How does a small protein grip a surface that is only partly greasy? Our site, on a Pvc16 family protein from Psychroserpens, set hydrophobic side chains among threonines, histidines and amides, spread over helices and a loop. Covering such polar groups strips them of water, a cost that good packing or new hydrogen bonds must repay. Every structure and binding effect I describe was predicted by computation, not measured.

The target's sequence was: MLLDTLRFIHLTLDTALKHTFKSRDAMISIAGVTSTTSKTPLRLSLVNIDAEHTQHVAISRQRSGSSTPTHKKLFVLISANPELSYDEGIRYLEEAMAWFESHEVFSQQTYVNLPKHIERITTEAYSQTLEGQSVLWQGLGAAYQPSVVYQLRVVVAADIGVTPAVSIEGDREVME

The starting design, a 70-residue minibinder, was: HISPTEKILRKMAKKFLDEHPEFTKEERKEFKKEFKEFLKRFEKNGLFGDPDPAIEPFLVFEAAFLERLQ

The two are predicted to dock like this:
């Protein structure tokens, strides 16, 4: 589940960045900020999960088991590879930020590789104070690099037994 | 009739297959089957009106297909 979400965001963003930069090589990889084996210009790291929100939703939905969607919040860090010059790191980071600005919602209608148990993913930039940023990088055990944090809100699909009766579209679909 | 978006995607799919001569007959058949489902999804959801919304999802579809072959 967590890894499925990270892999989806990674593949989708990496594909877009490769297209933008006309690169045959990977542009972003799932890696920690201290990785010595990742050579991509950018790194995607999971840095927090909102357990309180997830726990709250699960408690309120225990009545019949699983007929209602749940929400999870993941926080991912996109950071520049420390082997890049400062200017290069900012350039790649800026393109990733631009991609997120145009990709606030991912749904099953558009992305065939979105895991089937995920109804949609919503993304939003997460602002940190300078102090919060310092604490984060200190906890990650690395020197600061140009970076941004995104909040991913993952809506987990309801039990597959629930089929909306929505053929509705109805009146248009039956024009025959 | 075939929308401009569908024509572009069919050309991109053919180019993808031509760029991968290493695919077996079974792999090519599976790609064509999955591509047909991709087209149906976009048609069902009314997404064939403008090729820009379909390009990145199709590139992701190709990337996901390659990833499964490994």
């Amino acid at each position: 589940m967590l890894l499925d979400t990270l892999r989806f965001i990674h593949l989708t963003l990496d594909t877009a960045l490769k297209h933008t930069f006309k690169s045959r090589d990977a542009m972003i990889s799932i890696a920690g900020v201290t990785s010595t084996t990742s050579k991509t210009p950018l790194r995607l790291s999971l840095v927090n999960i909102d357990a309180e929100h997830t726990q709250h939703v699960a408690i309120s939905r225990q009545r019949s088991g699983s007929s209602t969607p749940t929400h999870k919040k993941l926080f991912v860090l996109i950071s520049a590879n420390p082997e890049l010059s400062y200017d290069e790191g900012i350039r790649y980071l800026e393109e990733a930020m631009a991609w997120f600005e145009s990709h606030e919602v991912f749904s099953q209608q558009t992305y065939v590789n979105l895991p089937k148990h995920i109804e949609r993913i919503t993304t939003e930039a997460y602002s940190q104070t300078l102090e919060g940023q310092s604490v984060l990088w200190q906890g990650l055990g690395a020197a600061y690099q140009p970076s941004v944090v995104y909040q991913l809100r993952v809506v987990v699909a309801a039990d597959i037994g629930v089929t909306p009766a929505v053929s509705i579209e109805g009146d248009r679909e039956v024009m025959e | 009739h075939i929308s401009p978006t569908e024509k572009i995607l069919r050309k991109m799919a053919k180019k993808f297959l031509d760029e991968h001569p290493e695919f077996t007959k079974e792999e090519r058949k599976e790609f064509k089957k999955e591509f047909k489902e991709f087209l149906k999804r976009f048609e069902k959801n009314g997404l064939f009106g403008d090729p820009d919304p379909a390009i990145e999802p199709f590139l992701v579809f190709e990337a996901a297909f390659l990833e499964r072959l490994q």

From the binder's second helix, Arg41, Phe42 and Asn45 met the target's loop between Gln108 and Val112. From its third, Glu56 hydrogen-bonded to target Trp99 and His103, followed by a nonpolar stripe from Pro57 to Ala64. Each variant was built on the best design so far, which I call the template.

Against the template, the F42D, E56Q, V60E variant lost heavily on predicted affinity, and could not be placed reliably on the target. Binder Phe42 had rested on target Thr110, and binder Val60 among target Thr12, Thr15 and Tyr111. Burying carboxylates there was probably costly, while glutamine may have altered the hydrogen bonding at 56.

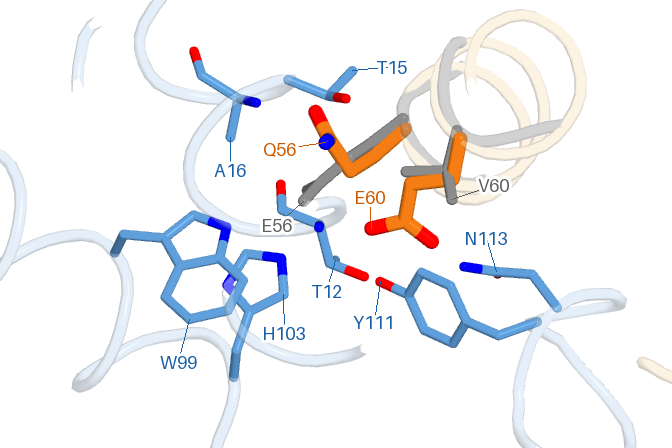
E56Q and V60E are laid onto the earlier pose near target Thr15, Trp99, His103 and Tyr111, with old side chains gray, new ones orange and target residues blue. In every panel, a dashed line is a polar contact in that particular model; some don't hold up in repeat predictions, and the text doesn't count them.

The L59F and F61H mutations compromised predicted affinity. These third-helix positions still met target His19 and Val112, respectively, and binder Asn45 gained a hydrogen bond to the target's Gln109 backbone. The contacts left the loss unexplained, though polar histidine may have suited a valine neighbor poorly.

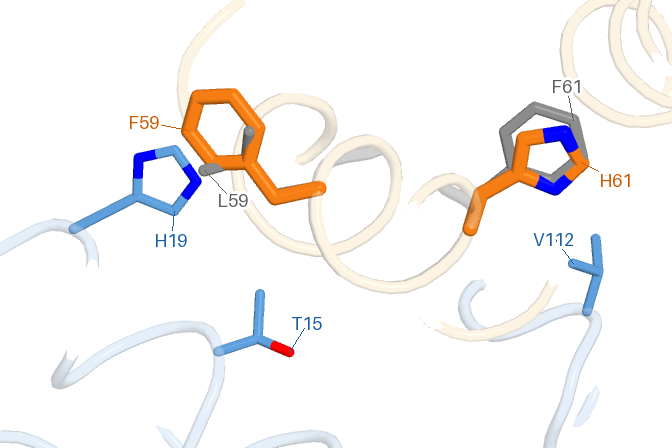
L59F and F61H appear near target His19 and Val112, with the old binder laid onto the new pose.

When introduced into this binder, F42W and D52K improved predicted binding, giving a new template. The broader ring of Trp42 still lay against target Thr110, and binder Glu56 added a hydrogen bond to target Tyr111. Binder Lys52 made no lasting contact, but its charge reversal could also have contributed.

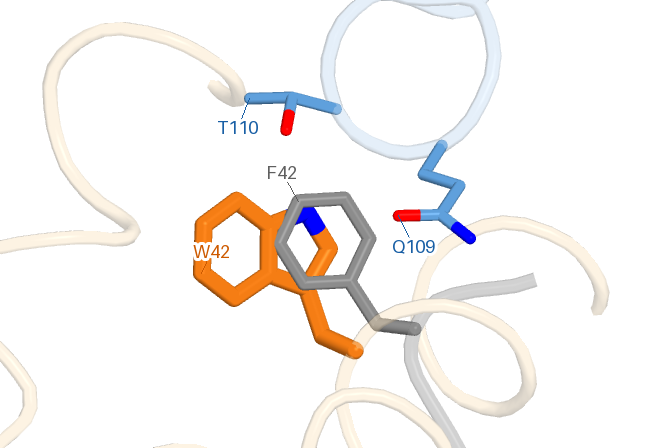
F42W is shown beside target Gln109 and Thr110.

The N45E, A64L, E67D variant, set against the template, was predicted to be a much weaker binder, with no dependable docking. Binder Asn45 had donated a hydrogen bond to the target's Gln109 backbone, which a glutamate side chain normally cannot do. Binder Ala64 had sat against target Asn113, perhaps leaving no room for leucine, while binder Glu67 had only grazed target Leu11.

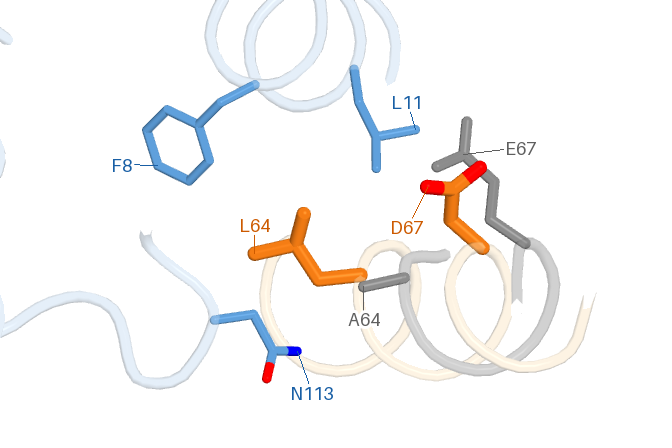
A64L and E67D are shown with target Phe8, Leu11 and Asn113.

In the model, E56D, P57G and F61M rendered the binder far less sticky, and its placement became uncertain. Aspartate may have been too short to reach Glu56's partners on the target, Trp99, His103 and Tyr111. The other mutations removed the rings that had leaned on target Tyr111 and Val112, so the blame could not be divided.

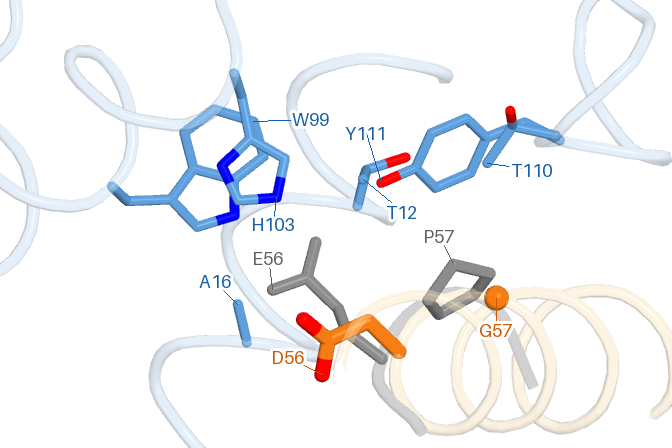
E56D and P57G are laid onto the earlier pose near target Trp99, His103 and Tyr111.

Against the template, the I8L, K29A, F38A variant won by a wide margin on predicted affinity and replaced it. Binder positions 8 and 29 stayed off the interface, and 38 only brushed target Val112 before and after. Yet binder Trp42 now hydrogen-bonded to the backbone of target Thr110, and binder Leu47 settled against that threonine. Removing the bulky phenylalanine one turn away may have let the tryptophan seat itself, though F38A was not tested alone.

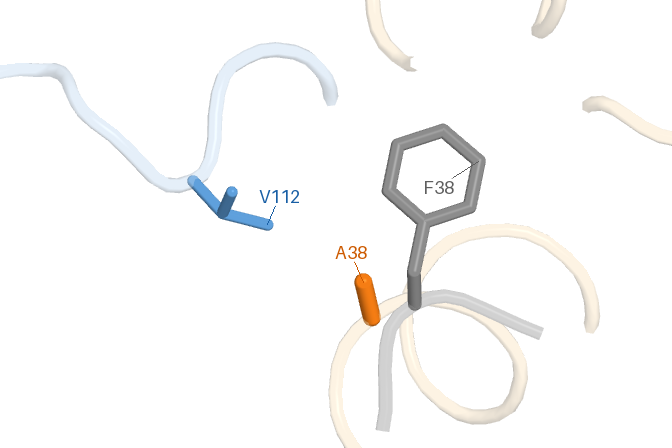
F38A is shown next to target Val112.

The W42F, K52D and P53L mutations severely compromised predicted affinity. The binder shifted, and its Phe42, lacking the indole NH, lost the backbone hydrogen bond and scarcely reached target Thr110. Binder positions 52 and 53 made no lasting contact either way, so I suspected the missing tryptophan. New contacts from binder Asn45 and Glu56 did not compensate.

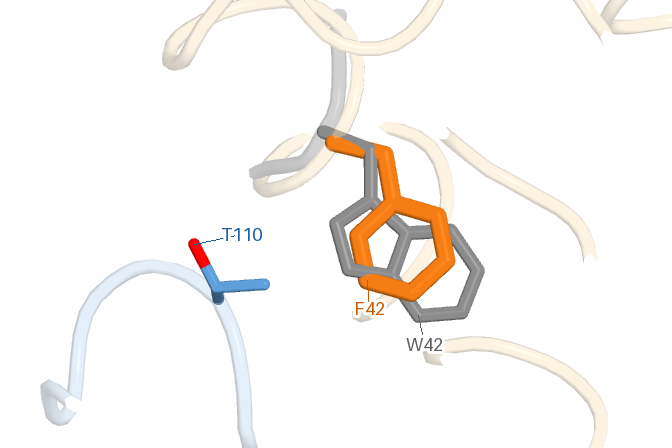
W42F appears beside target Thr110, with the old binder laid onto the new pose.

When introduced together, A38F, P51N and P57T greatly impaired predicted binding, leaving no convincing complex. Binder Pro57 had nestled against target Thr110 and Tyr111, whereas binder Pro51 lay off the interface. Earlier designs had docked with Phe38, so its return near target Val112 was probably not the whole explanation.

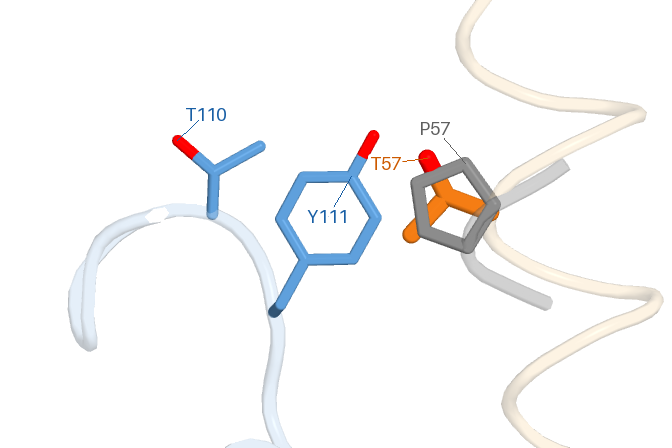
P57T is shown with target Thr110 and Tyr111.

The W42F, P57Y, F61A variant was modelled as a much weaker binder than the template. Binder Phe42 lost hold of target Thr110, binder Tyr57 lay on target Val112 and Asn113 instead of the proline's patch, and binder Ala61 merely skimmed Asn113. The displaced binder found new hydrogen bonds, but its Val60 left target Tyr111 and its Ala63 left target Leu11, apparently a poor trade.

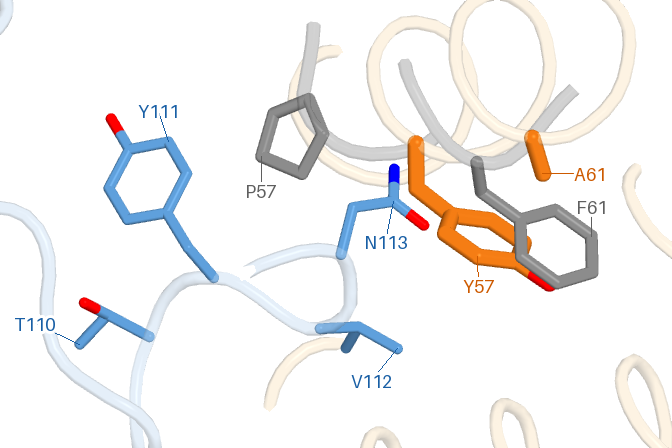
P57Y and F61A are shown along the target loop from Thr110 to Asn113.

By computation, R41Y, P51Y and I55L made the binder far less sticky. Tyr41 looked attractive locally: it removed a positive charge near target Lys116, kept arginine's hydrogen bond to the target's Gln108 backbone and added one to that of Gln109. But binder Trp42 lost its packing against target Thr110, perhaps disturbed by the neighboring ring. Binder positions 51 and 55 remained out of contact.

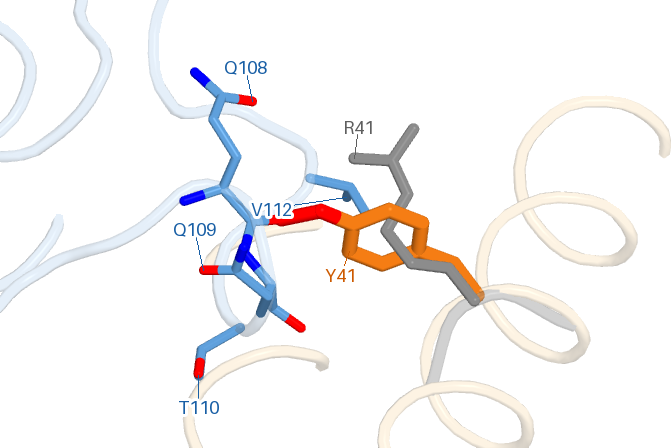
R41Y appears near target Gln108, Gln109 and Val112, with the old binder laid onto the new pose.

Against the template, the H1G, L47V variant lost on predicted affinity. The binder's first residue engaged nothing on the target in either form. In the binder's loop, Leu47 had covered target Thr110, but the shorter valine only grazed it and Gln109, and the binder moved. Lost reach may have mattered in this template.

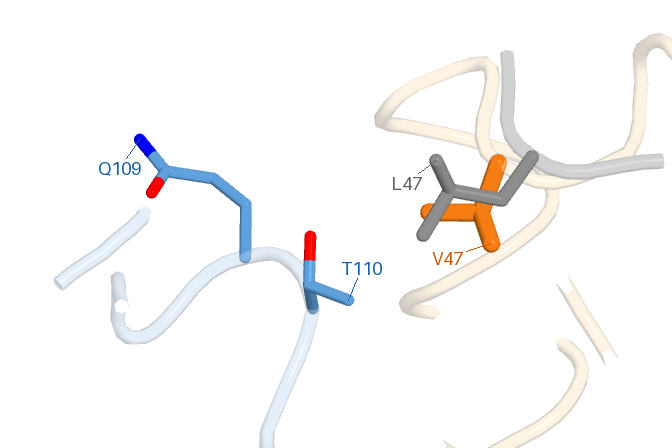
L47V is shown beside target Gln109 and Thr110.

The K25E, R41V and P53L mutations boosted predicted affinity and were carried forward. Binder Val41 gave up the hydrogen bond to target Gln108 but kept the packing against Gln109 and Val112, with no like charge beside target Lys116. Relief of repulsion was a plausible reason, although binder Glu25 and Leu53, both without steady contacts, could have helped indirectly.

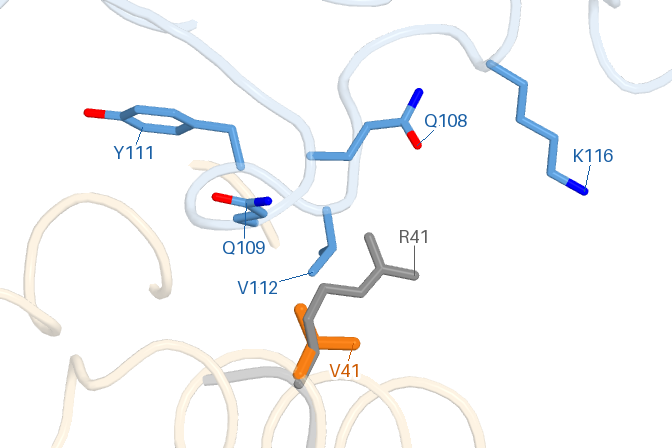
R41V is shown with target Gln108, Gln109, Val112 and Lys116.

When introduced into this new template, A13G, D50S and R68S had little effect on predicted binding, and were not kept. These positions, in the binder's first helix, loop and third helix, had no regular partners on the target before or after.

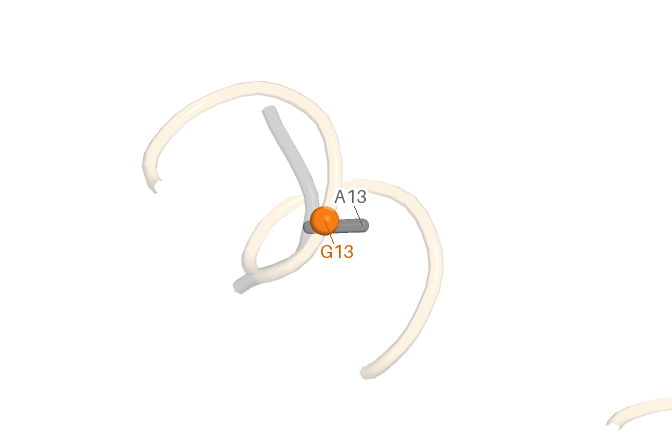
A13G is shown with no target residue close enough to draw.

The L47V, F58A, E67Q variant was predicted to be a roughly equivalent binder, so the template stayed. Binder position 58 lay off the interface, and 67 still just brushed target Leu11. Binder Val47 again loosened the contact with target Thr110, now without evident cost, suggesting that leucine was not essential there.

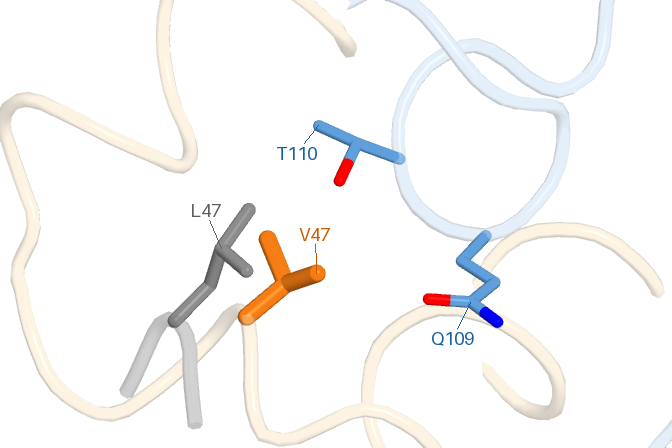
L47V appears near target Gln109 and Thr110.

In the model, H1G, I2P and L9V left the binder about as sticky as before, and were set aside. Neither the old nor the new side chains, at the binder's amino terminus and in its first helix, held on to the target.

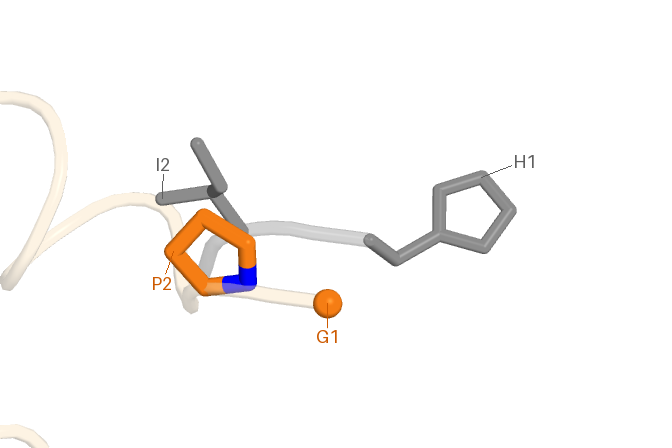
H1G and I2P are shown with no target residue near enough to draw.

Against the template, the W42I, P57N, F61Y variant lost on predicted affinity. Binder Asn57 hydrogen-bonded along the target loop, to Thr110, Val112 and Asn113, and binder Leu53 took up the proline's former packing. However, binder Ile42 lost the tryptophan's bond to Thr110, binder Tyr61 left Val112, and binder Glu56 lost its bond to target Trp99. The new contacts seemed worth less than the old.

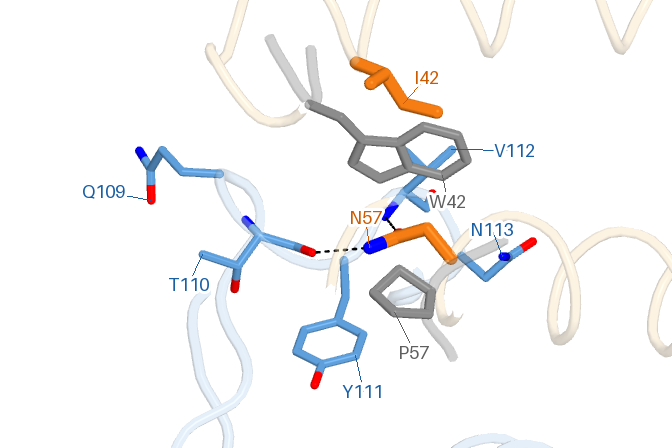
W42I and P57N are shown along the target loop from Gln109 to Asn113.

The L59H, A63F and A64L mutations badly compromised predicted affinity, and no trustworthy arrangement emerged. The original residues had fitted against target His19, Leu11 and Asn113, respectively. Enlarging both alanines probably held the binder's third helix away, consistent with the earlier variant containing A64L.

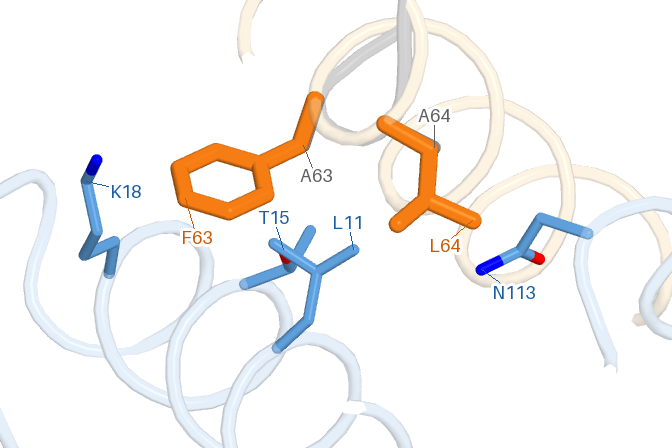
A63F and A64L are laid onto the earlier pose near target Leu11, Thr15, Lys18 and Asn113.

When introduced into the template, A38L, L59R and F61Y greatly impaired predicted binding. Binder Arg59 gained a hydrogen bond to target His19, and binder Leu38 and Tyr61 both still touched target Val112. But binder Val41 lost its packing against target Gln109 and Val112, as did binder Trp42 against Thr110. Extra bulk around Val112 may have pried the second helix off the loop.

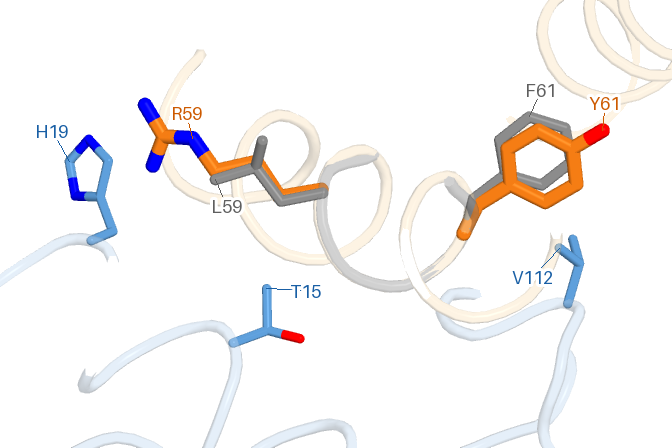
L59R and F61Y are shown with target Thr15, His19 and Val112.

The best design overall therefore carried I8L, K25E, K29A, F38A, R41V, F42W, D52K and P53L. It was predicted to bind far better than the start, through a confidently modelled interface.

Its sequence was: HISPTEKLLRKMAKKFLDEHPEFTEEERAEFKKEFKEALKVWEKNGLFGDPKLAIEPFLVFEAAFLERLQ

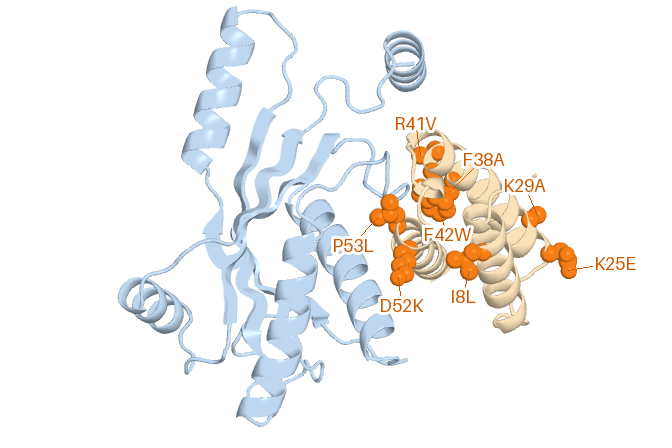
The whole final complex shows the target in pale blue and the binder in pale orange, with side chains that differ from the start as orange spheres.

So what did this target want? Because mutations came in groups, each preference remained an inference. On the binder's second helix, the predictions favored tryptophan at 42, packing against the target loop while donating a hydrogen bond to its Thr110 backbone. Beside it they favored a small alanine at 38, a compact, uncharged valine at 41, and Asn45 against target Gln109.

On the third helix, they favored glutamate at 56, with the reach to bond to target Trp99, His103 and Tyr111, and proline at 57 against target Thr110 and Tyr111. The binder's nonpolar Leu59, Val60 and Phe61 covered the target's His19, helical threonines and Val112, while alanines at 63 and 64 allowed a close approach to target Leu11 and Asn113.

The predictions disfavored charges at packed positions such as 42 and 60, bulk in place of the interface alanines, and new hydrogen bonds bought at the expense of existing packing.